# Nanobody variants against a biotin carboxyl carrier protein

The target is the biotin carboxyl carrier protein subunit of acetyl-CoA carboxylase from Eubacteriales.

Target sequence: MAIPVNSPMVGRLISINVQVGDQVKENDPVAALEAMKMEVKIYSPASGAVKEIKAAPGEVVSPDTVILTLE

Starting nanobody, numbered sequentially along the chain: ELQLVESGGGLVQAGGSLTVSCAASGFTFSTFMMGWSRQAPGKERELVAYITNYGDTEYEDTVKGRFTISRDNAKNTLYLQMNSLKPEDTAMYYCARLQGYGFENAYWGQGTQVTVSG

Co-folded model of the target and the binder:
């Protein structure tokens, strides 16, 4: 069952800081967006391996946007 | 009935200090990332700082070292301690509920005015 990592708010995705296959821990920063003139980190909600990257830097994202999934 | 109620704003001299507070209700405060934003007259609203439910903090560059965000989960209260205030810090300061477990949209309070006279 894949675990989604979503954006915390509306913003523009700056970076994806992990690759498919990377092991992450709960609360690791895995990506960043720009929102309201500040860089906001996107944190992993769980431990696991990155399964799929579903968004790209430059995209506008929202809380409904899955940035990546974990397995 | 989600509510975020800011308080503690006022007039302060440049170089002074002020703490603003946000009382939260209607949700499980301890599980959400929380933040402060501000909007000066004629300017866009900008994020100032945020704090995760794990206690990690980040600050906008111009306030780093001067402002401290904190939370008291037992009192459902978010704080922003502002030191070394400058006239350019003059703004309406808004409490924000950001990310939680349920992927909820951001929610903003009504704001508290901070005015720094120089």

All structures and changes in binding described here are computed predictions, not measurements.

## Round 1: Y50W

Y50W replaces the binder's CDR2 Tyr50, which packs against target Met38, Val40 and Tyr43 and hydrogen-bonds to Tyr43 and the Lys41 backbone. The predicted consequence is greatly weakened binding. The variant cannot be placed reliably on the target; tryptophan is bulkier and lacks the hydroxyl, and either difference could matter.

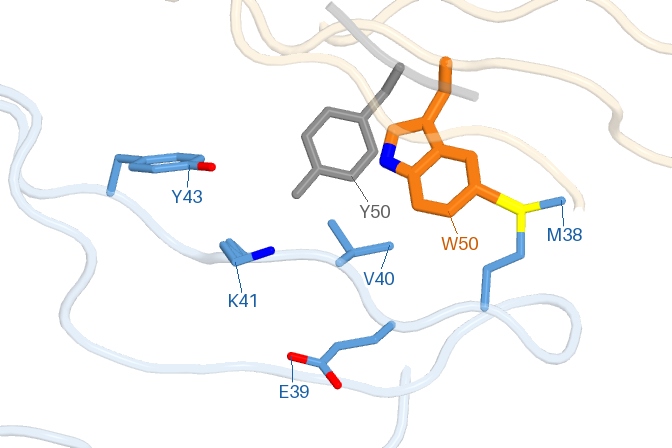
Y50W, with the old side chain gray, the new one orange, and target Met38, Val40, Lys41 and Tyr43 blue. Each close-up shows one of several predicted models, with close polar atoms joined by dashes; a bond that most other predictions lack is treated as absent in the text.

## Round 2: Y59W and F103L

Binder Tyr59 in CDR2 grazes target Met38, and Phe103 in CDR3 rests against target Asn6. With Y59W and F103L on the binder, predicted binding is far down against the baseline, still the starting design. No dependable complex emerges, and neither mutation can be blamed alone.

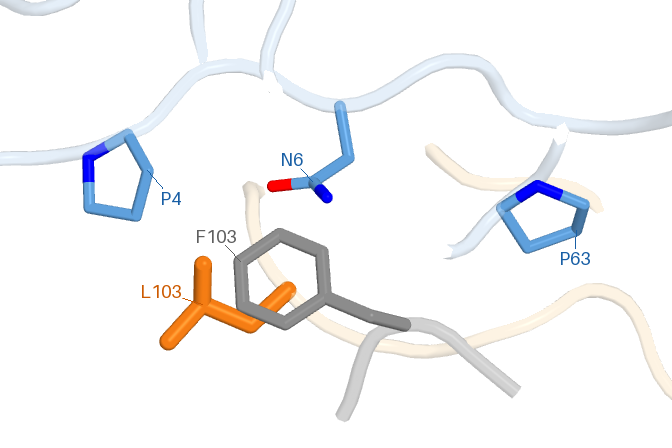
F103L beside target Pro4, Asn6 and Pro63.

## Round 3: Y54K and D56Y

In CDR2, Tyr54 lies against target Glu26 and Asn27 and hydrogen-bonds to the former, while binder Asp56 hydrogen-bonds to the latter. For Y54K with D56Y, modelled binding worsens. The new contacts are uncertain, but introducing lysine near the target's glutamate is apparently not enough to make this pair favorable.

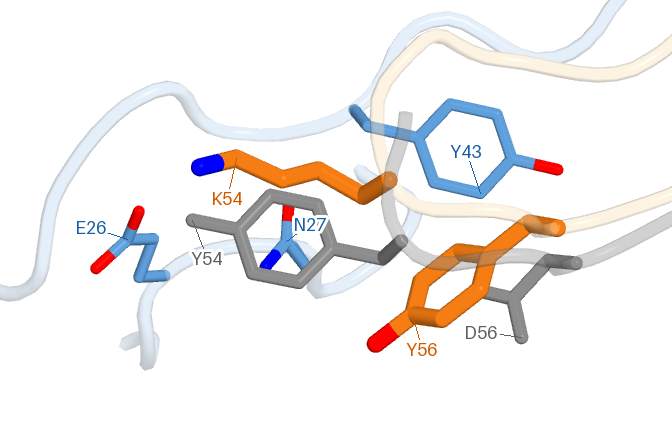
Y54K and D56Y near target Glu26, Asn27 and Tyr43.

## Round 4: Y50N and F103V

Y50N and F103V shrink two binder aromatics, one lying on the target strand from Met38 to Tyr43 and the other on target Asn6. The expected consequence is much weaker binding. The binder has no well-defined placement, plausibly because aromatic packing is lost at one or both sites.

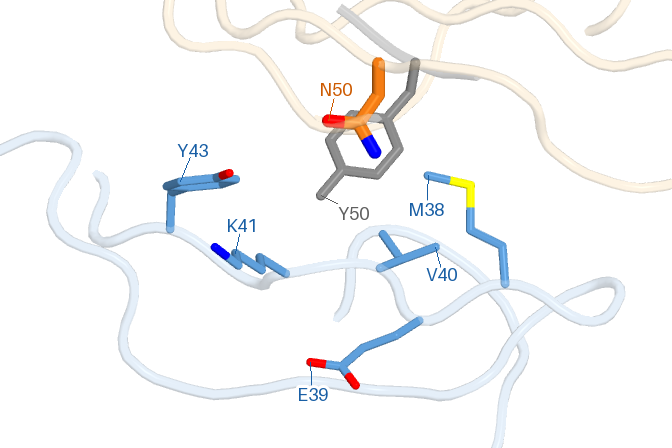
Y50N with target Met38, Val40, Lys41 and Tyr43.

## Round 5: Q99A and Y101R

In CDR3, Gln99 contacts target Pro8, while Tyr101 has no consistent partner. Q99A and Y101R move predicted binding up, and both enter the baseline.

Binder Ala99 still meets target Pro8 and Arg101 brushes target Pro45, although binder Tyr50 stops packing against target Tyr43. These contacts do not explain the gain, which cannot be assigned to either mutation.

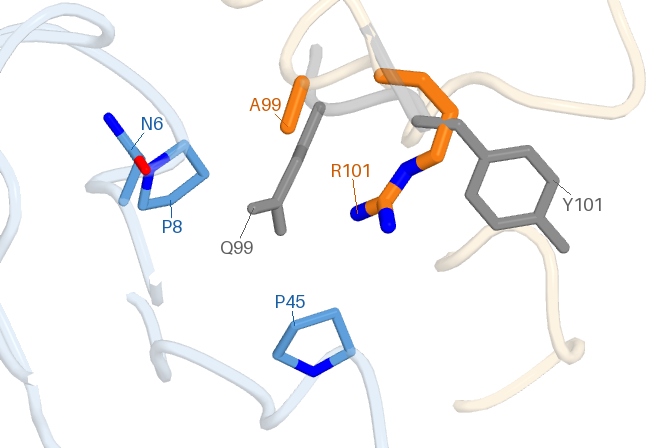
Q99A and Y101R near target Asn6, Pro8 and Pro45.

## Round 6: F32Y and M33R

In the baseline's CDR1, Phe32 makes no lasting target contact and Met33 only skims target Val40. Under F32Y and M33R, computed binding worsens sharply.

Binder Tyr32 remains unengaged, while Arg33 hydrogen-bonds to the target's Lys41 backbone and lies against its Tyr43. However, binder Glu46 loses a salt bridge to target Lys37, and binder Leu98 loses its packing with target Met9. Accommodating the long arginine may shift the binder at their expense.

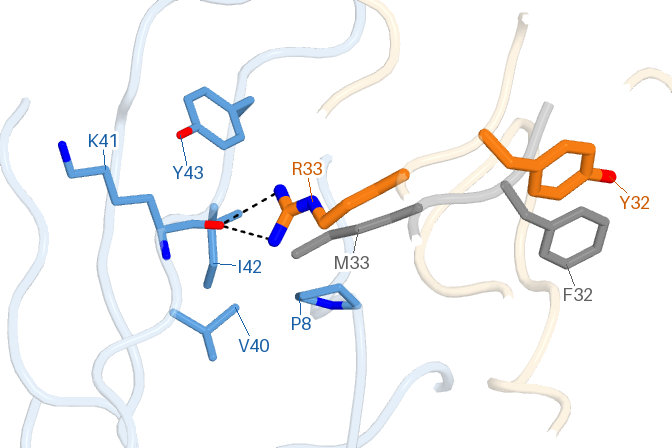
M33R and F32Y with target Pro8, Val40, Lys41 and Tyr43.

## Round 7: Y59V and L98H

Y59V alters the binder's marginal contact with target Met38, and L98H replaces the CDR3 leucine resting on target Met9. The predicted result is severely weakened binding. No reliable arrangement is found. Polar histidine may suit the methionine poorly, though its effect is not isolated.

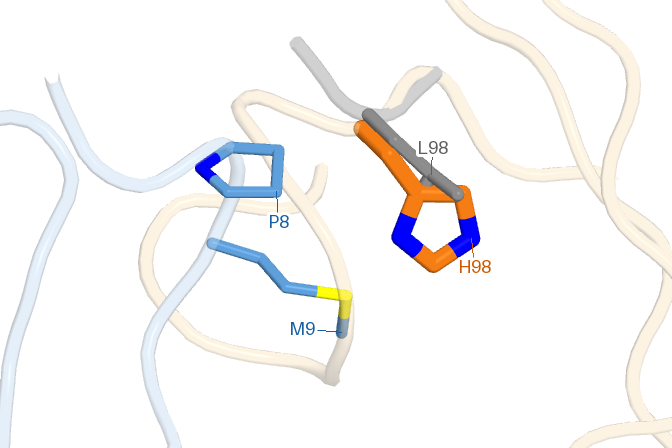
L98H, overlaid on the baseline's pose, near target Pro8 and Met9.

## Round 8: Y50R and A99L

Binder Tyr50 contacts target Met38, Val40 and the Lys41 backbone, and binder Ala99 sits against target Pro8. Y50R and A99L put modelled binding far below the baseline. The geometry is unresolved; a charge beside hydrophobic residues, a branched side chain beside the proline, or both could be responsible.

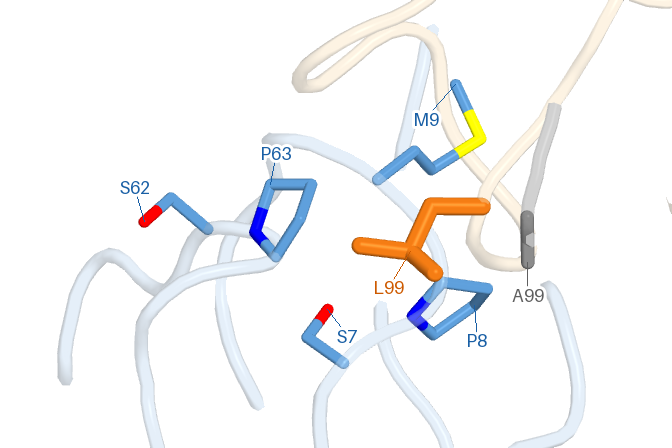
A99L, superimposed on the baseline's pose, with target Ser7, Pro8, Met9 and Pro63.

## Round 9: Y50Q

Y50Q alone replaces the binder ring that covers target Met38 and Val40. Here, predicted binding worsens greatly. No trustworthy pose results. Glutamine can still form hydrogen bonds, so this result and Y50W together suggest that the site needs tyrosine's particular combination of ring and hydroxyl.

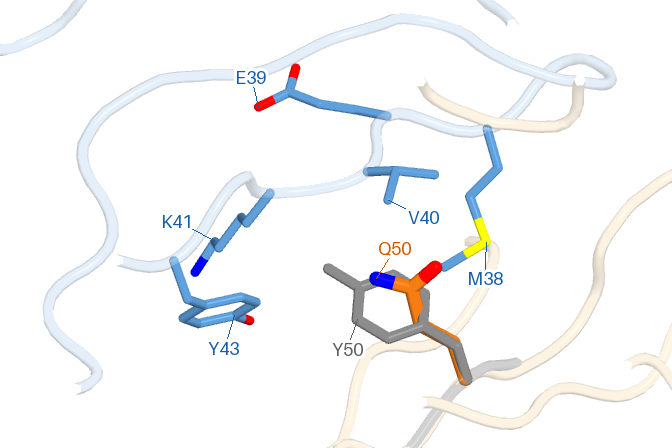
Y50Q, laid onto the baseline's pose, with target Met38, Val40, Lys41 and Tyr43.

## Round 10: D56F and N105W

Binder Asp56 now only grazes target Asn27, as CDR3 Asn105 does target Pro63. The computed consequence of D56F and N105W is weakened binding.

Phe56 settles against target Tyr43 and Trp105 against target Val10, but binder Glu46 loses both its packing and its salt bridge with target Lys37. The added hydrophobic contacts apparently do not repay that loss.

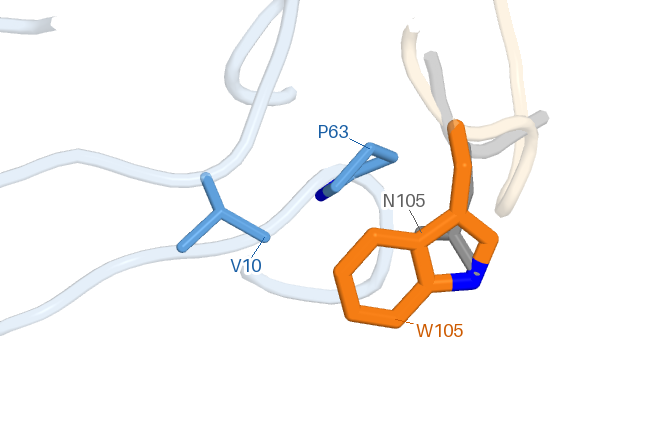
N105W near target Val10 and Pro63.

## Round 11: E58I and Y59D

In CDR2, Glu58 forms a salt bridge with target Lys41, and Tyr59 lightly touches target Met38. With E58I and Y59D on the binder, predicted binding is steeply down. The complex is too uncertain to interpret, but isoleucine cannot keep the salt bridge, and an acid one position along seems no substitute.

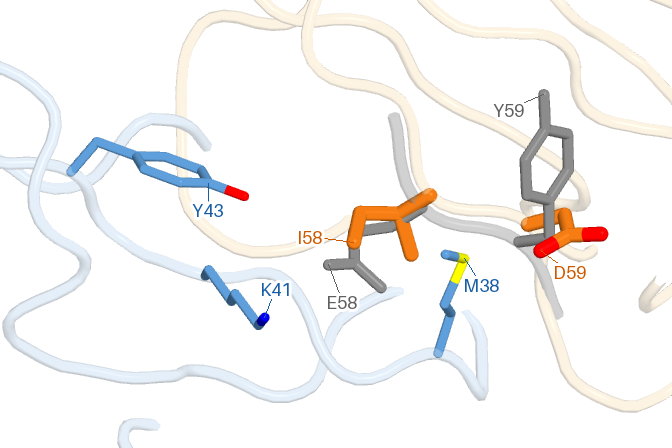
E58I and Y59D, overlaid on the baseline's pose, with target Met38, Lys41 and Tyr43.

## Round 12: A106E

Ala106 in CDR3 has no persistent contact with the target. With A106E, modelled binding improves, and the mutation joins the baseline.

Glu106 lies along target Met9 and hydrogen-bonds to the backbone of target Val10. The longer side chain probably spans a gap that alanine cannot, offering its methylenes to the methionine and its carboxylate to a backbone amide.

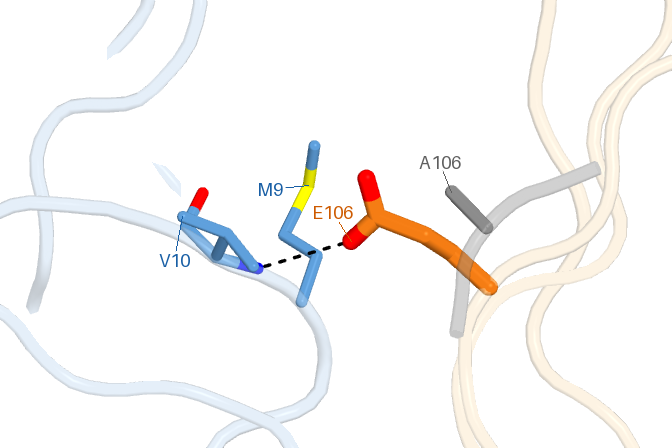
A106E beside target Met9 and Val10.

## Round 13: D56N and F103Y

In this baseline, binder Asp56 hydrogen-bonds to target Asn27, and binder Phe103 contacts target Pro4 and Asn6. The expected consequence of D56N and F103Y is roughly preserved binding, and neither is carried forward.

Asn56 keeps the hydrogen bond and adds packing against target Tyr43, while Tyr103 retains only target Asn6. Both conservative changes may be tolerated, or their effects may cancel.

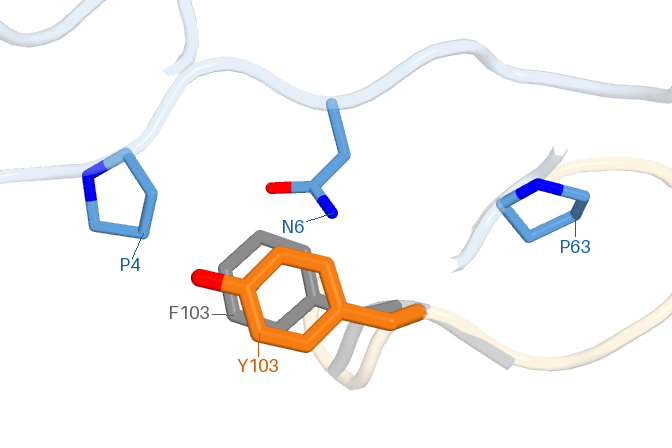
F103Y with target Pro4, Asn6 and Pro63.

## Round 14: A99V

A99V adds two methyl groups to the binder alanine that meets target Pro8. It sends predicted binding far below the baseline. The variant has no convincing placement. Valine branches right next to the backbone, which may crowd the proline or distort CDR3.

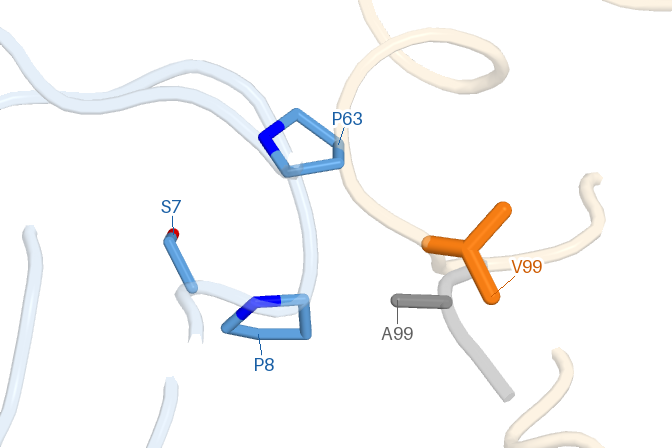
A99V, superimposed on the baseline's pose, near target Ser7, Pro8 and Pro63.

## Round 15: Y59F and L98Y

Binder Tyr59 brushes target Met38, and binder Leu98 rests on target Met9. For Y59F with L98Y, computed binding holds about level, and the baseline is unchanged.

Both new residues keep those contacts, and binder Met33 gains packing against target Pro8. The similar interface is consistent with the similar outcome.

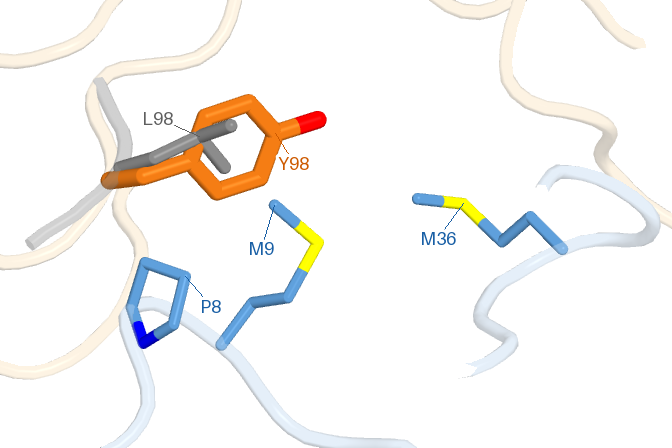
L98Y near target Pro8, Met9 and Met36.

## Round 16: Y54S and A99N

Y54S removes the binder ring that contacts target Glu26 and Asn27, and A99N replaces the alanine against target Pro8. The predicted consequence is strengthened binding, and both mutations are kept.

Asn99 hydrogen-bonds to the backbone of target Ser7, forms a backbone-to-backbone hydrogen bond with target Pro8, and packs against target Pro8 and Pro63. Ser54 only skims target Asn27, to which binder Asp56 loses its hydrogen bond. Elsewhere, binder Met33 and Arg101 gain packing with target Pro8 and Pro45, respectively, and binder Tyr50 regains its hydrogen bond to target Tyr43. Asparagine's fit to the target backbone is a plausible cause, but it is not tested separately.

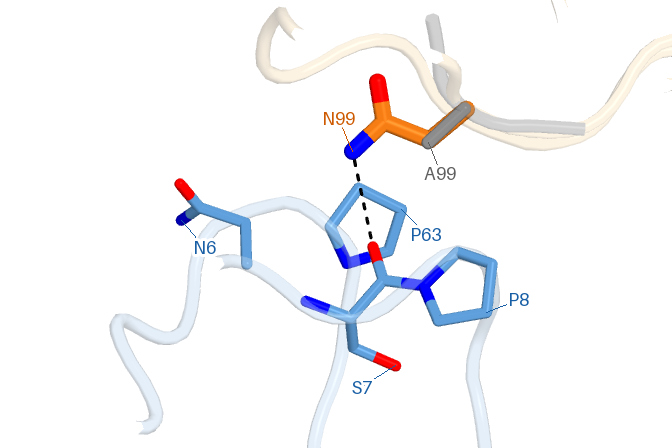
A99N with target Asn6, Ser7, Pro8 and Pro63.

## Round 17: L98Y

L98Y, now alone, replaces the binder leucine lying on target Met9. Modelled binding is far down against the new baseline.

Tyr98 still meets that methionine, but binder Tyr50 loses its hydrogen bond and packing with target Tyr43, and binder Arg101 no longer packs against target Pro45. The contrast with round 15 suggests that room for the larger ring depends on the surrounding sequence.

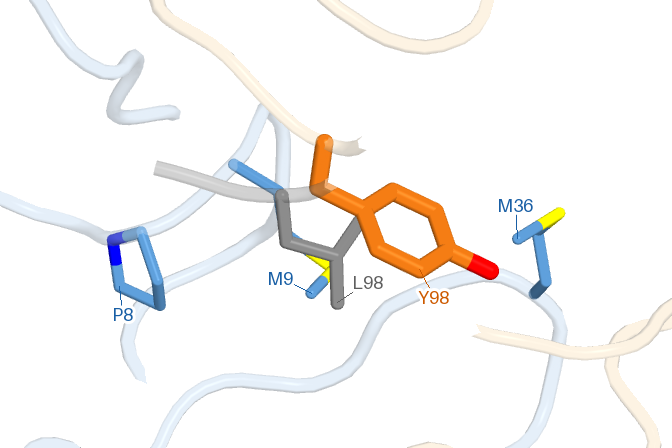
L98Y beside target Pro8, Met9 and Met36.

## Round 18: S54R

Binder Ser54 makes only glancing contact with target Asn27. With S54R, predicted binding worsens greatly.

Arg54 packs against that asparagine, but binder Asn99 loses its hydrogen bond to target Ser7 and its packing with target Pro63, and binder Met33 loses its packing with target Pro8. A local gain in CDR2 appears to unsettle the other loops.

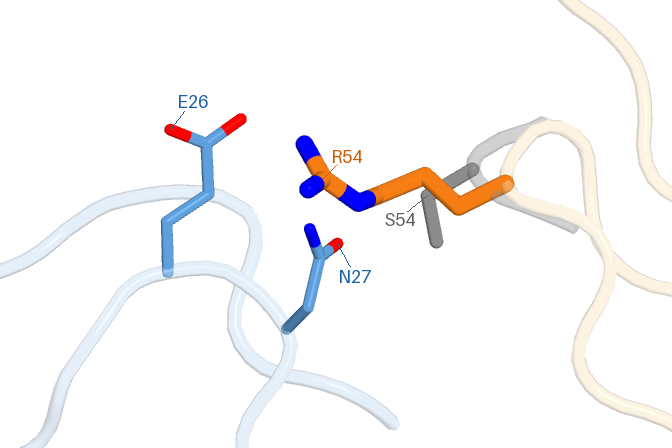
S54R near target Glu26 and Asn27.

## The final design: Y54S, Q99N, Y101R and A106E

The best design is that of round 16, which has a confidently modelled interface and is predicted to bind far better than the start.

Final sequence: ELQLVESGGGLVQAGGSLTVSCAASGFTFSTFMMGWSRQAPGKERELVAYITNSGDTEYEDTVKGRFTISRDNAKNTLYLQMNSLKPEDTAMYYCARLNGRGFENEYWGQGTQVTVSG

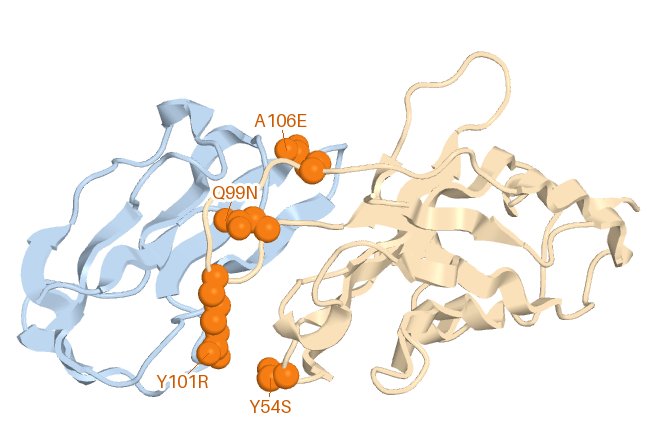
The whole final complex, with the target pale blue, the binder pale orange, and side chains that differ from the start as orange spheres.

## What the predictions favor

Along the target's Met36 to Tyr43 stretch, the predictions favor tyrosine at binder position 50, where it combines packing with hydrogen bonds; every variant replacing it fares far worse. Binder Glu46 and Glu58 supply acidic partners for target Lys37 and Lys41. Framework Arg45, Leu47 and Trp108 engage target Met36, although no mutation tests them.

In CDR3, the favored arrangement is leucine at 98 against target Met9, with asparagine at 99 and glutamate at 106 hydrogen-bonding to the target backbone between Ser7 and Val10. Binder Arg101 contacts target Pro45 and forms a salt bridge with target Glu26. An aromatic at 103 against target Asn6 and a small serine at 54 also appear suitable, though much of that evidence comes from paired mutations.

The predictions disfavor valine and possibly leucine at 99, arginine at 54, and tyrosine at 98 in the final background. More generally, they weigh against bulky replacements that gain a local contact while costing established hydrogen bonds or salt bridges elsewhere.